# A nanobody against a Dyella DUF2281 domain-containing protein

The site on this DUF2281 domain-containing protein from Dyella posed a mixed chemical problem: nonpolar helix surfaces and a neighbouring loop lay among charged side chains. A binder had to cover greasy surface without stranding those charges away from water or a partner. All structures and binding effects described here were computed, and none was measured.

Target sequence: MDQDALYTKAVRLREILNDLSPSSEAAQTLLAAIGPLLERAISREVSAPLERHMPGGHMVWVEESLRDFPELEEAYAQFQNEILGGR

Starting nanobody: QVQLAETGGGLVQPGGARTLSCAASESILRYFTLGWYRQAPGKPRELVAEIDVFRGTYYGDSLKGRFTISRDNAANTVNLQMNNLAPEDTALYYCNAFRWAPDDTEEYWGQGTQVTVSS

The predicted pose of the binder on its target:
């Protein structure tokens, strides 16, 4: 797990979720669920790969309100891959 | 302090079915990943099923197909439908609620409900 890459991906995902939350209930729900995890990643306090599943996975992207935001889907996937022990 | 209460345990014949239910003392489960775990005597606690805030589900490797987890955020409950029960499913079944917090995880456990499948 690369701490600089994790930081960068966490900042990007937080930014996109913050931008979408005023107009997307699904984005609000995702931010509420993983926001604390994003803040830990930004503070460089995630010392080991994640042991729990991130919420939403496949189901988030079949929901119509989020499939219209490919930037969110990509940012989520990049963060998830990194925090599960990618690079 | 959130409290989780399981119901629905008891004696079941092999091949039988049972639904476990878990209710929270406060309306907070909407933002939690919810789950069922079980522990047989002398064995470690193991994941049975887990359901996230978007209703994505995950099952223990040996349990998929026989068990179904669901959540009702309005009723503040999580349920486990168990079908085709066998003696090896005999265990204490625990409800779990989990979410990330800024410097740790926020996690609650129920007291457990016993499911006993007669041999």
């Amino acid at each position: 797990m690369d701490q600089d890459a994790l930081y960068t991906k966490a900042v990007r995902l937080r930014e996109i979720l913050n931008d979408l939350s005023p107009s997307s209930e699904a984005a609000q729900t995702l931010l509420a669920a993983i926001g604390p995890l994003l803040e830990r990643a930004i503070s460089r306090e995630v010392s080991a790969p994640l042991e729990r599943h991130m919420p939403g996975g496949h189901m988030v992207w079949v929901e119509e309100s989020l499939r219209d935001f490919p930037e969110l889907e990509e940012a989520y996937a990049q963060f998830q891959n990194e925090i599960l022990g990618g690079r | 302090q959130v409290q989780l209460a399981e119901t629905g345990g008891g004696l079941v014949q092999p091949g039988g079915a049972r639904t476990l239910s878990c209710a929270a003392s406060e309306s907070i489960l909407r933002y939690f990943t919810l789950g069922w775990y079980r522990q047989a005597p002398g064995k470690p606690r193991e994941l049975v099923a887990e359901i996230d805030v978007f209703r994505g589900t995950y099952y223990g490797d040996s349990l998929k197909g026989r068990f179904t987890i669901s959540r009702d955020n309005a009723a503040n409950t999580v349920n486990l439908q168990m079908n085709n029960l066998a003696p090896e499913d005999t265990a204490l079944y625990y409800c779990n609620a989990f979410r990330w917090a800024p410097d740790d995880t926020e996690e609650y456990w129920g007291q457990g409900t016993q499911v006993t499948v007669s041999s």

Numbering is sequential along each chain and follows no antibody scheme. Target residues are labelled as such, and all others belong to the binder.

In the starting model, CDR2 lay across target T29, H53 and P55, while CDR3 reached target L37, L50 and R52. Each variant was built on and compared with the reference, the best design so far. Its mutations were carried forward only where stated.

## CDR2 and the surrounding loops

The first variant was D52→E + F54→G. Predicted outcome: about the same affinity. In CDR2, E52 preserved the aspartate's packing on target P55 and its hydrogen bond to the backbone of target G56. Glycine gave up the ring's contacts with target A26, T29, L30, P55 and G56, and E50 lost its salt bridge to target R52. New contacts, from V53 to target A33 and from R55 to target E63, may have compensated.

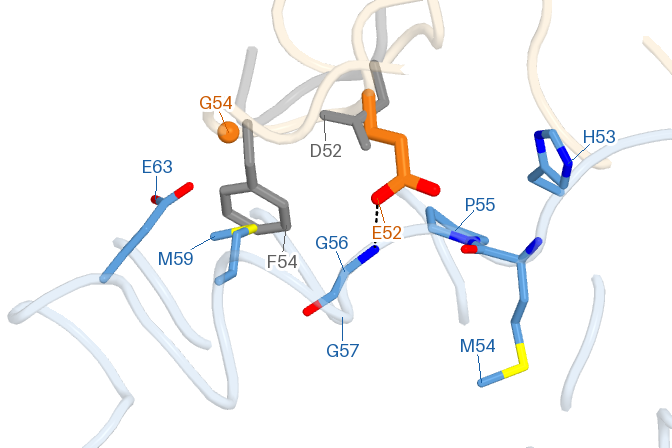
D52→E + F54→G near target P55, G56 and E63, with old side chains gray, new ones orange and target residues blue. Each close-up shows one of several predicted models, with close polar atoms joined by dashes; some don't hold up in repeat predictions, and the text doesn't count them.

Calculations indicated that R30→N + N96→K strongly disfavored complex formation. R30 in CDR1 had formed a salt bridge with target E25, and N96 in CDR3 had grazed target R52. The variant could not be placed reliably. Removing a charge pair and bringing lysine near an arginine were both plausible costs.

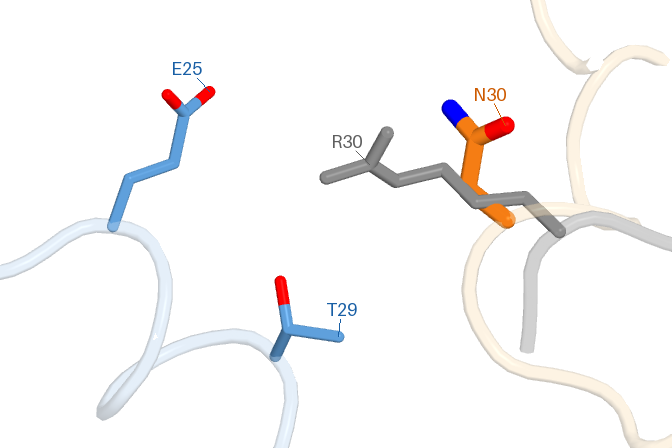
R30→N beside target E25 and T29.

The binder bearing Y31→W + F54→R + P102→I was predicted to stick far less well than the reference. Y31 had rested on target A32 and F54 on the patch around target L30, while P102 had only brushed the target. No dependable pose emerged. Arginine may have suited that largely nonpolar patch poorly, but its effect was not isolated.

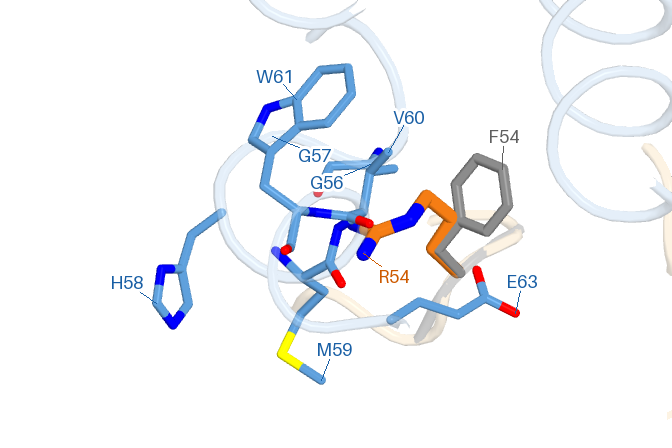
F54→R, laid onto the reference pose, near target G56, M59 and E63.

The likely effect of P102→L + E107→D was that binding became neither stronger nor weaker. In CDR3, leucine packed against target P36 and E39, where proline had made little contact. The shorter aspartate, however, lost the salt bridge from E107 to target R52. A gain and a loss may have cancelled.

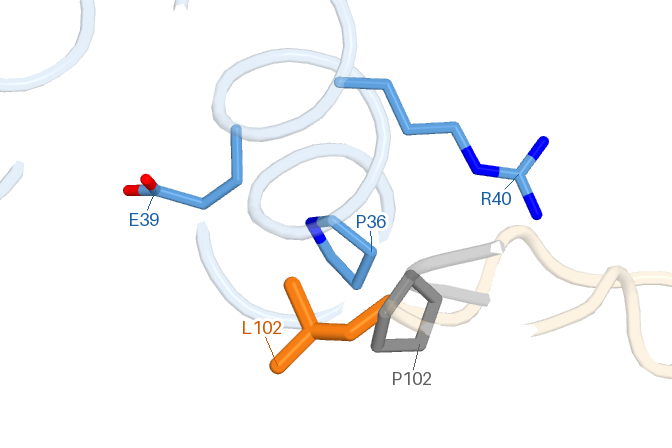
P102→L beside target P36, E39 and R40.

Next came D52→E + Y58→V. Predicted outcome: loss of affinity. E52 still touched target P55 but this time lacked the hydrogen bond to target G56. Valine did not replace the tyrosine's packing on target H53, and E50 lost its bonds to target R52 and H53. Since glutamate had been tolerated earlier, suspicion fell on the missing ring, although its partner mutation had been different then.

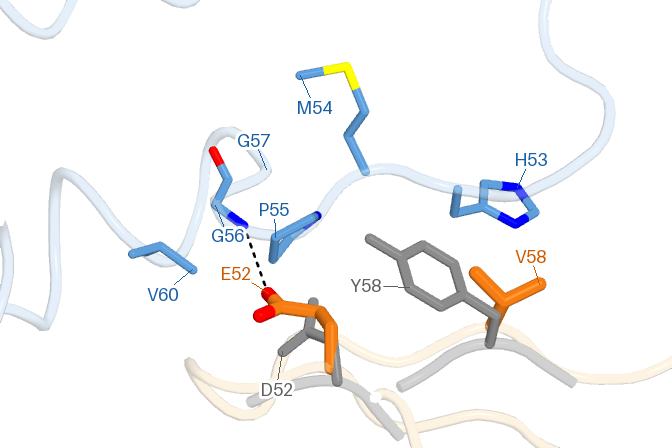
D52→E + Y58→V along target H53, P55 and G56.

By calculation, V53→Y + F98→N made complex formation much less favorable. V53 had fitted against target T29 and P55, and F98 against target R52. With no trustworthy model of the variant, the reasons remained inferences: tyrosine may have crowded a small space, and asparagine offered arginine no aromatic face.

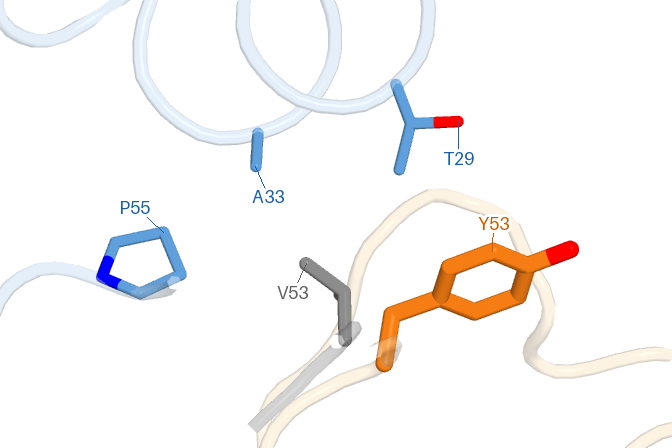
V53→Y, laid onto the reference pose, among target T29, A33 and P55.

With D52→S + T105→W, the binder was expected to hold the target far more weakly than the reference did. Its placement was uncertain. Serine may have been unable to reproduce the aspartate's hydrogen bond to target G56, while tryptophan added bulk where T105 had just reached target R40.

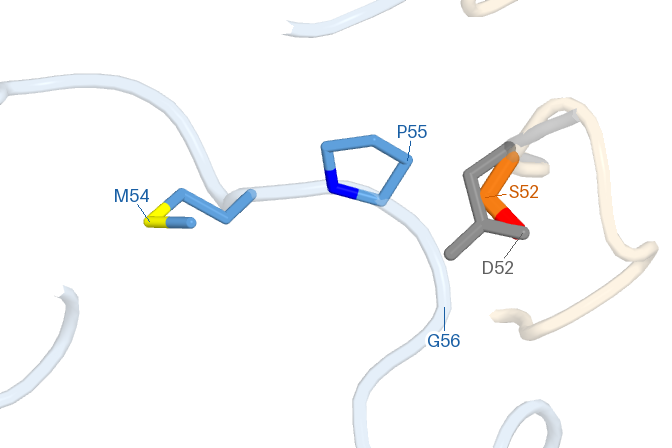
D52→S, laid onto the reference pose, beside target M54, P55 and G56.

The modelled effect of R30→N + D52→Y was much weaker binding. The pair removed both the charge that met target E25 and the carboxylate that met the backbone of target G56, and no reliable pose remained. Either loss could have been responsible.

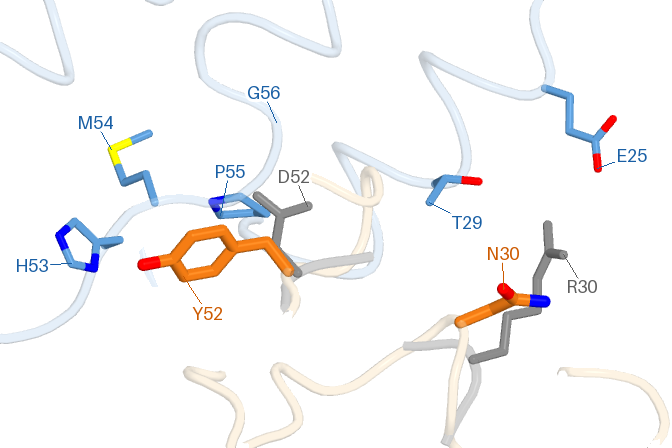
R30→N + D52→Y, laid onto the reference pose, near target E25, P55 and G56.

## The CDR3 aromatics and their CDR2 neighbours

The next variant was W100→F + A101→V. Predicted outcome: gain of affinity. Tryptophan had contacted target I34, L37, L50, M54 and P55. The smaller phenyl ring kept target L37, L50 and P55 and added target P36. V101 and D104 gained backbone hydrogen bonds with target R40, suggesting that the loop had settled differently against the helix. There were apparent costs too: E50 lost its salt bridge, Y31 and F54 lost some packing, and D103 approached the like charge of target E45. Both mutations entered the reference, with neither credited alone.

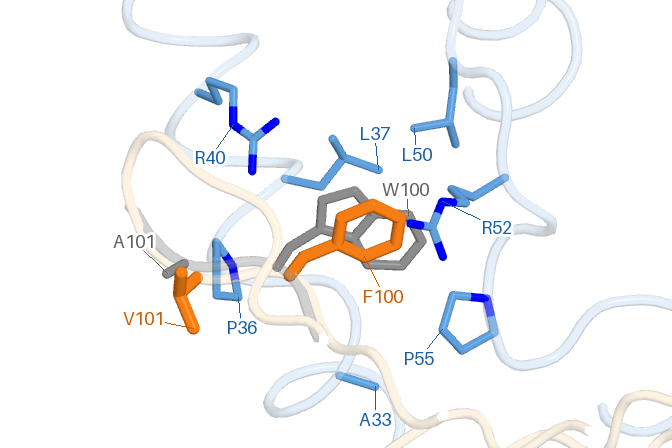
W100→F + A101→V among target P36, L37, R40 and L50.

Calculations indicated that F98→V + F100→Y heavily disfavored the complex. The two phenyl rings had covered target R52 and the patch around target L37 and L50. The variant gave no credible pose. Valine may have been too short for the arginine, and a tyrosine hydroxyl can be costly to bury among leucines.

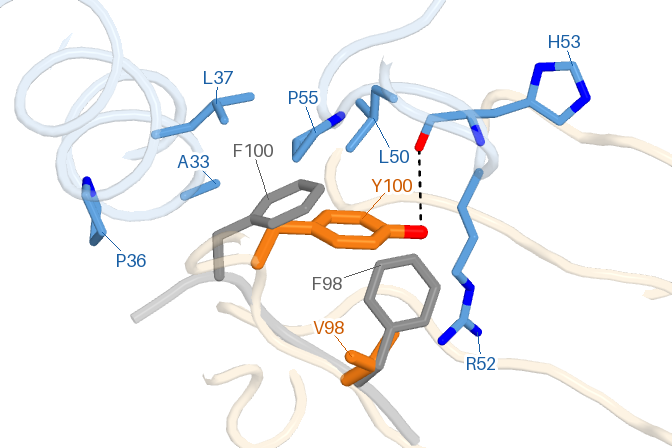
F98→V + F100→Y near target L37, L50 and R52.

The binder bearing Y58→S + V101→I + E107→L was predicted to stick far worse than the reference. Serine abandoned target H53, I101 lacked the backbone hydrogen bond with target R40, and leucine could not form the salt bridge to target R52. As with valine at 58, the hydrogen bond from E50 to target H53 also vanished, suggesting that a ring at 58 helped position that histidine.

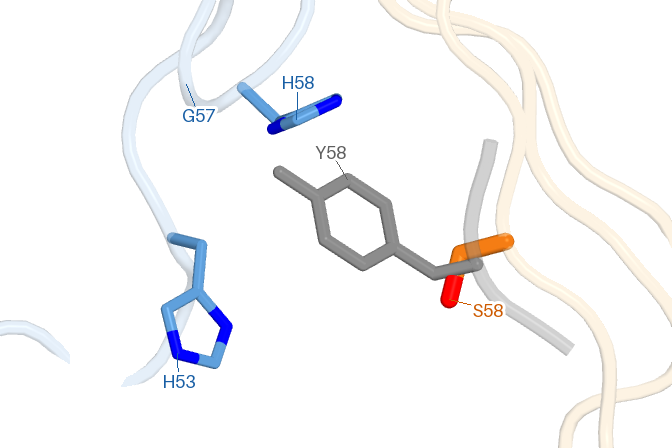
Y58→S near target H53, G57 and H58.

The expected effect of D52→M + F98→M was far weaker binding. Flexible thioethers replaced the carboxylate bonded to target G56 and the flat ring lying on target R52. Methionine probably imitated neither well, though the modelled complex was too uncertain to show this.

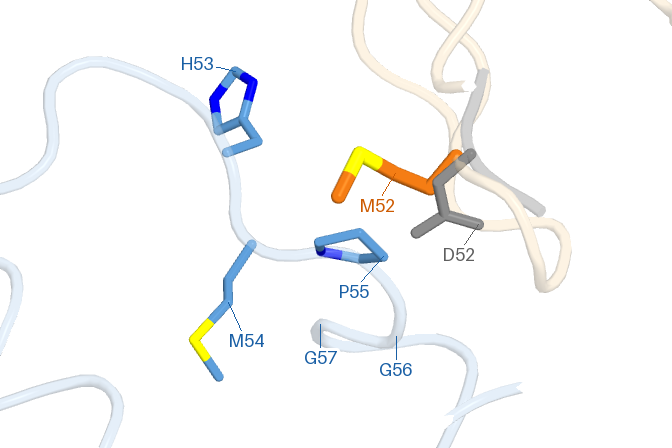
D52→M, laid onto the reference pose, beside target H53, P55 and G56.

## The CDR3 tip and the interface rim

Then came P102→L + D104→G. Predicted outcome: higher affinity. Proline had touched target P36, and leucine again extended that packing to target E39. Glycine lost the backbone hydrogen bond with target R40, but D103 no longer sat close to target E45. Broader packing and less repulsion may both have helped, and unlike the earlier L102 variant, this one retained E107. It became the reference.

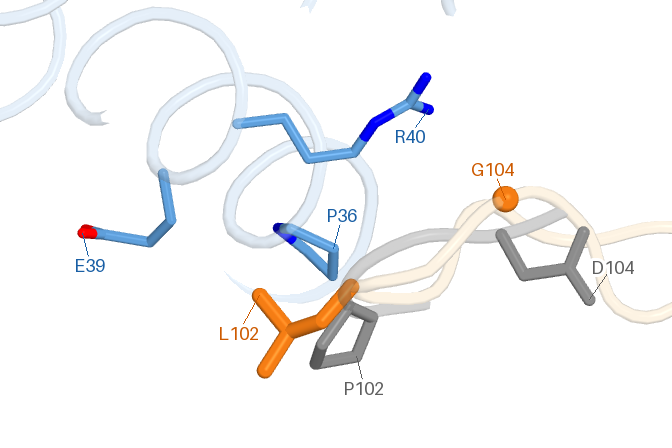
P102→L + D104→G beside target P36, E39 and R40.

In the calculations, Y58→H + D103→E + T105→I favored complex formation. Histidine maintained the ring packing on target H53 that valine and serine had lost. E103 and I105 made only glancing contact with target R40 and R52, respectively, where their predecessors had made no steady contact, and F100 lost some packing on target R52. These contacts did not clearly explain the gain. All three mutations were carried forward.

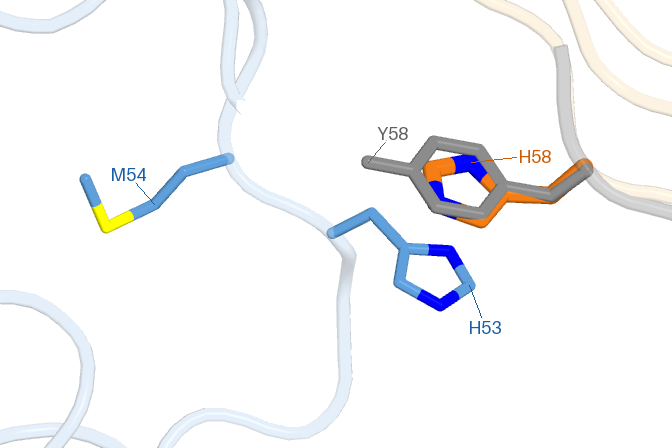
Y58→H beside target H53 and M54.

## The target's leucine patch and adjoining loop

With D52→G + F100→L + I105→F, the binder was predicted to stick much more poorly than the reference. Glycine removed the side chain bonded to target G56, leucine replaced the ring on target L37 and L50, and phenylalanine added bulk near target R52. No reliable structure was available to separate these effects.

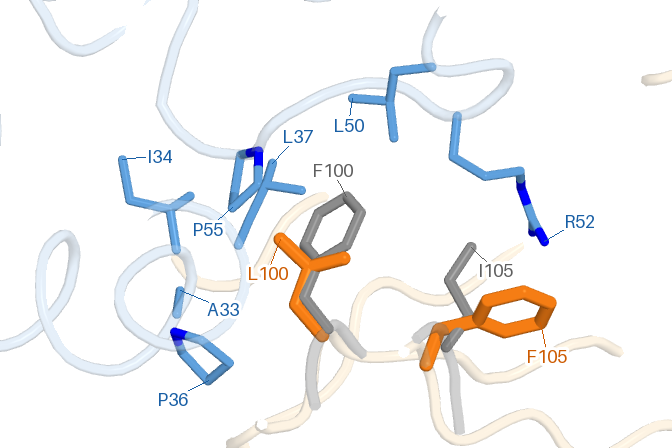
F100→L + I105→F, laid onto the reference pose, near target L37, L50 and R52.

The computed effect of D52→V + F100→L + L102→G was that binding weakened greatly. The pose was unresolved. Besides the ring lost at the leucine patch, valine's side chain could not hydrogen-bond to target G56, and glycine had nothing to lay against target P36 and E39.

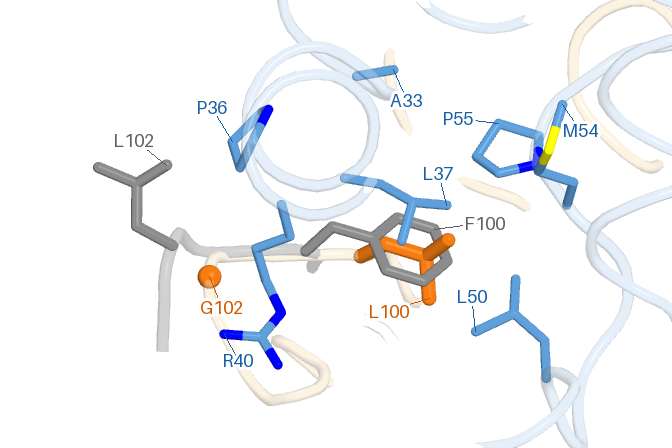
F100→L + L102→G near target P36, L37 and L50.

Another variant combined F98→I + F100→L. Predicted outcome: a large loss of affinity. Branched aliphatic groups replaced the rings on target R52, L37 and L50, and no convincing pose was found. D52 was intact here, which suggested that hydrophobicity alone was insufficient at one or both aromatic positions.

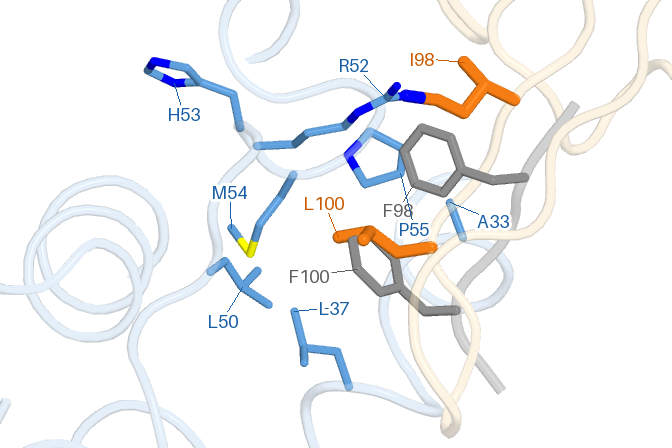
F98→I + F100→L near target L37, L50 and R52.

## The whole interface

The best design carried Y58→H + W100→F + A101→V + P102→L + D103→E + D104→G + T105→I. It was predicted to bind far better than the starting nanobody, and its interface was modelled with confidence.

Final sequence: QVQLAETGGGLVQPGGARTLSCAASESILRYFTLGWYRQAPGKPRELVAEIDVFRGTHYGDSLKGRFTISRDNAANTVNLQMNNLAPEDTALYYCNAFRFVLEGIEEYWGQGTQVTVSS

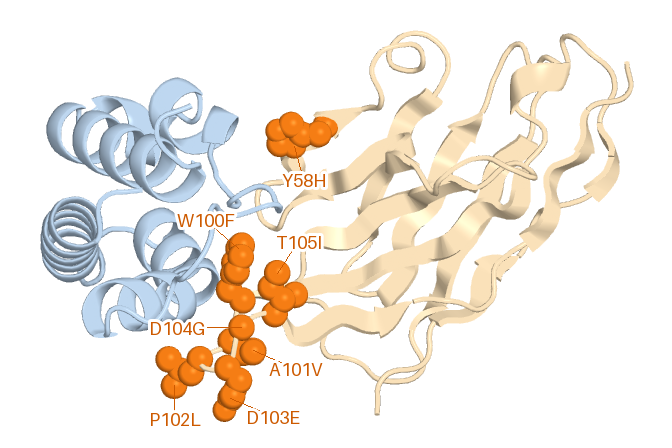
The final complex, with the target pale blue, the binder pale orange and side chains that differ from the start as orange spheres.

In CDR2, the predictions favored a carboxylate at 52 for the backbone of target G56, and a ring at 58 that joined E50 on target H53. V53 and F54 covered the helix around target T29, although the F54 ring was dispensable in one combination.

In CDR3, they favored surrounding target R52 with an aromatic face from F98, a hydrogen bond from N96 and a salt bridge from E107, where aspartate appeared too short. Phenylalanine at 100 suited target L37 and L50, and leucine at 102 suited target P36 and E39.

The predictions disfavored variants with a nonacidic residue at 52, no ring at 58 or 98, or leucine or tyrosine at 100. Because mutations always came in groups, these preferences remained inferences. Overall, the models favored compact rings and nonpolar packing, with acidic groups placed where the target offered a hydrogen-bond donor or a positive charge.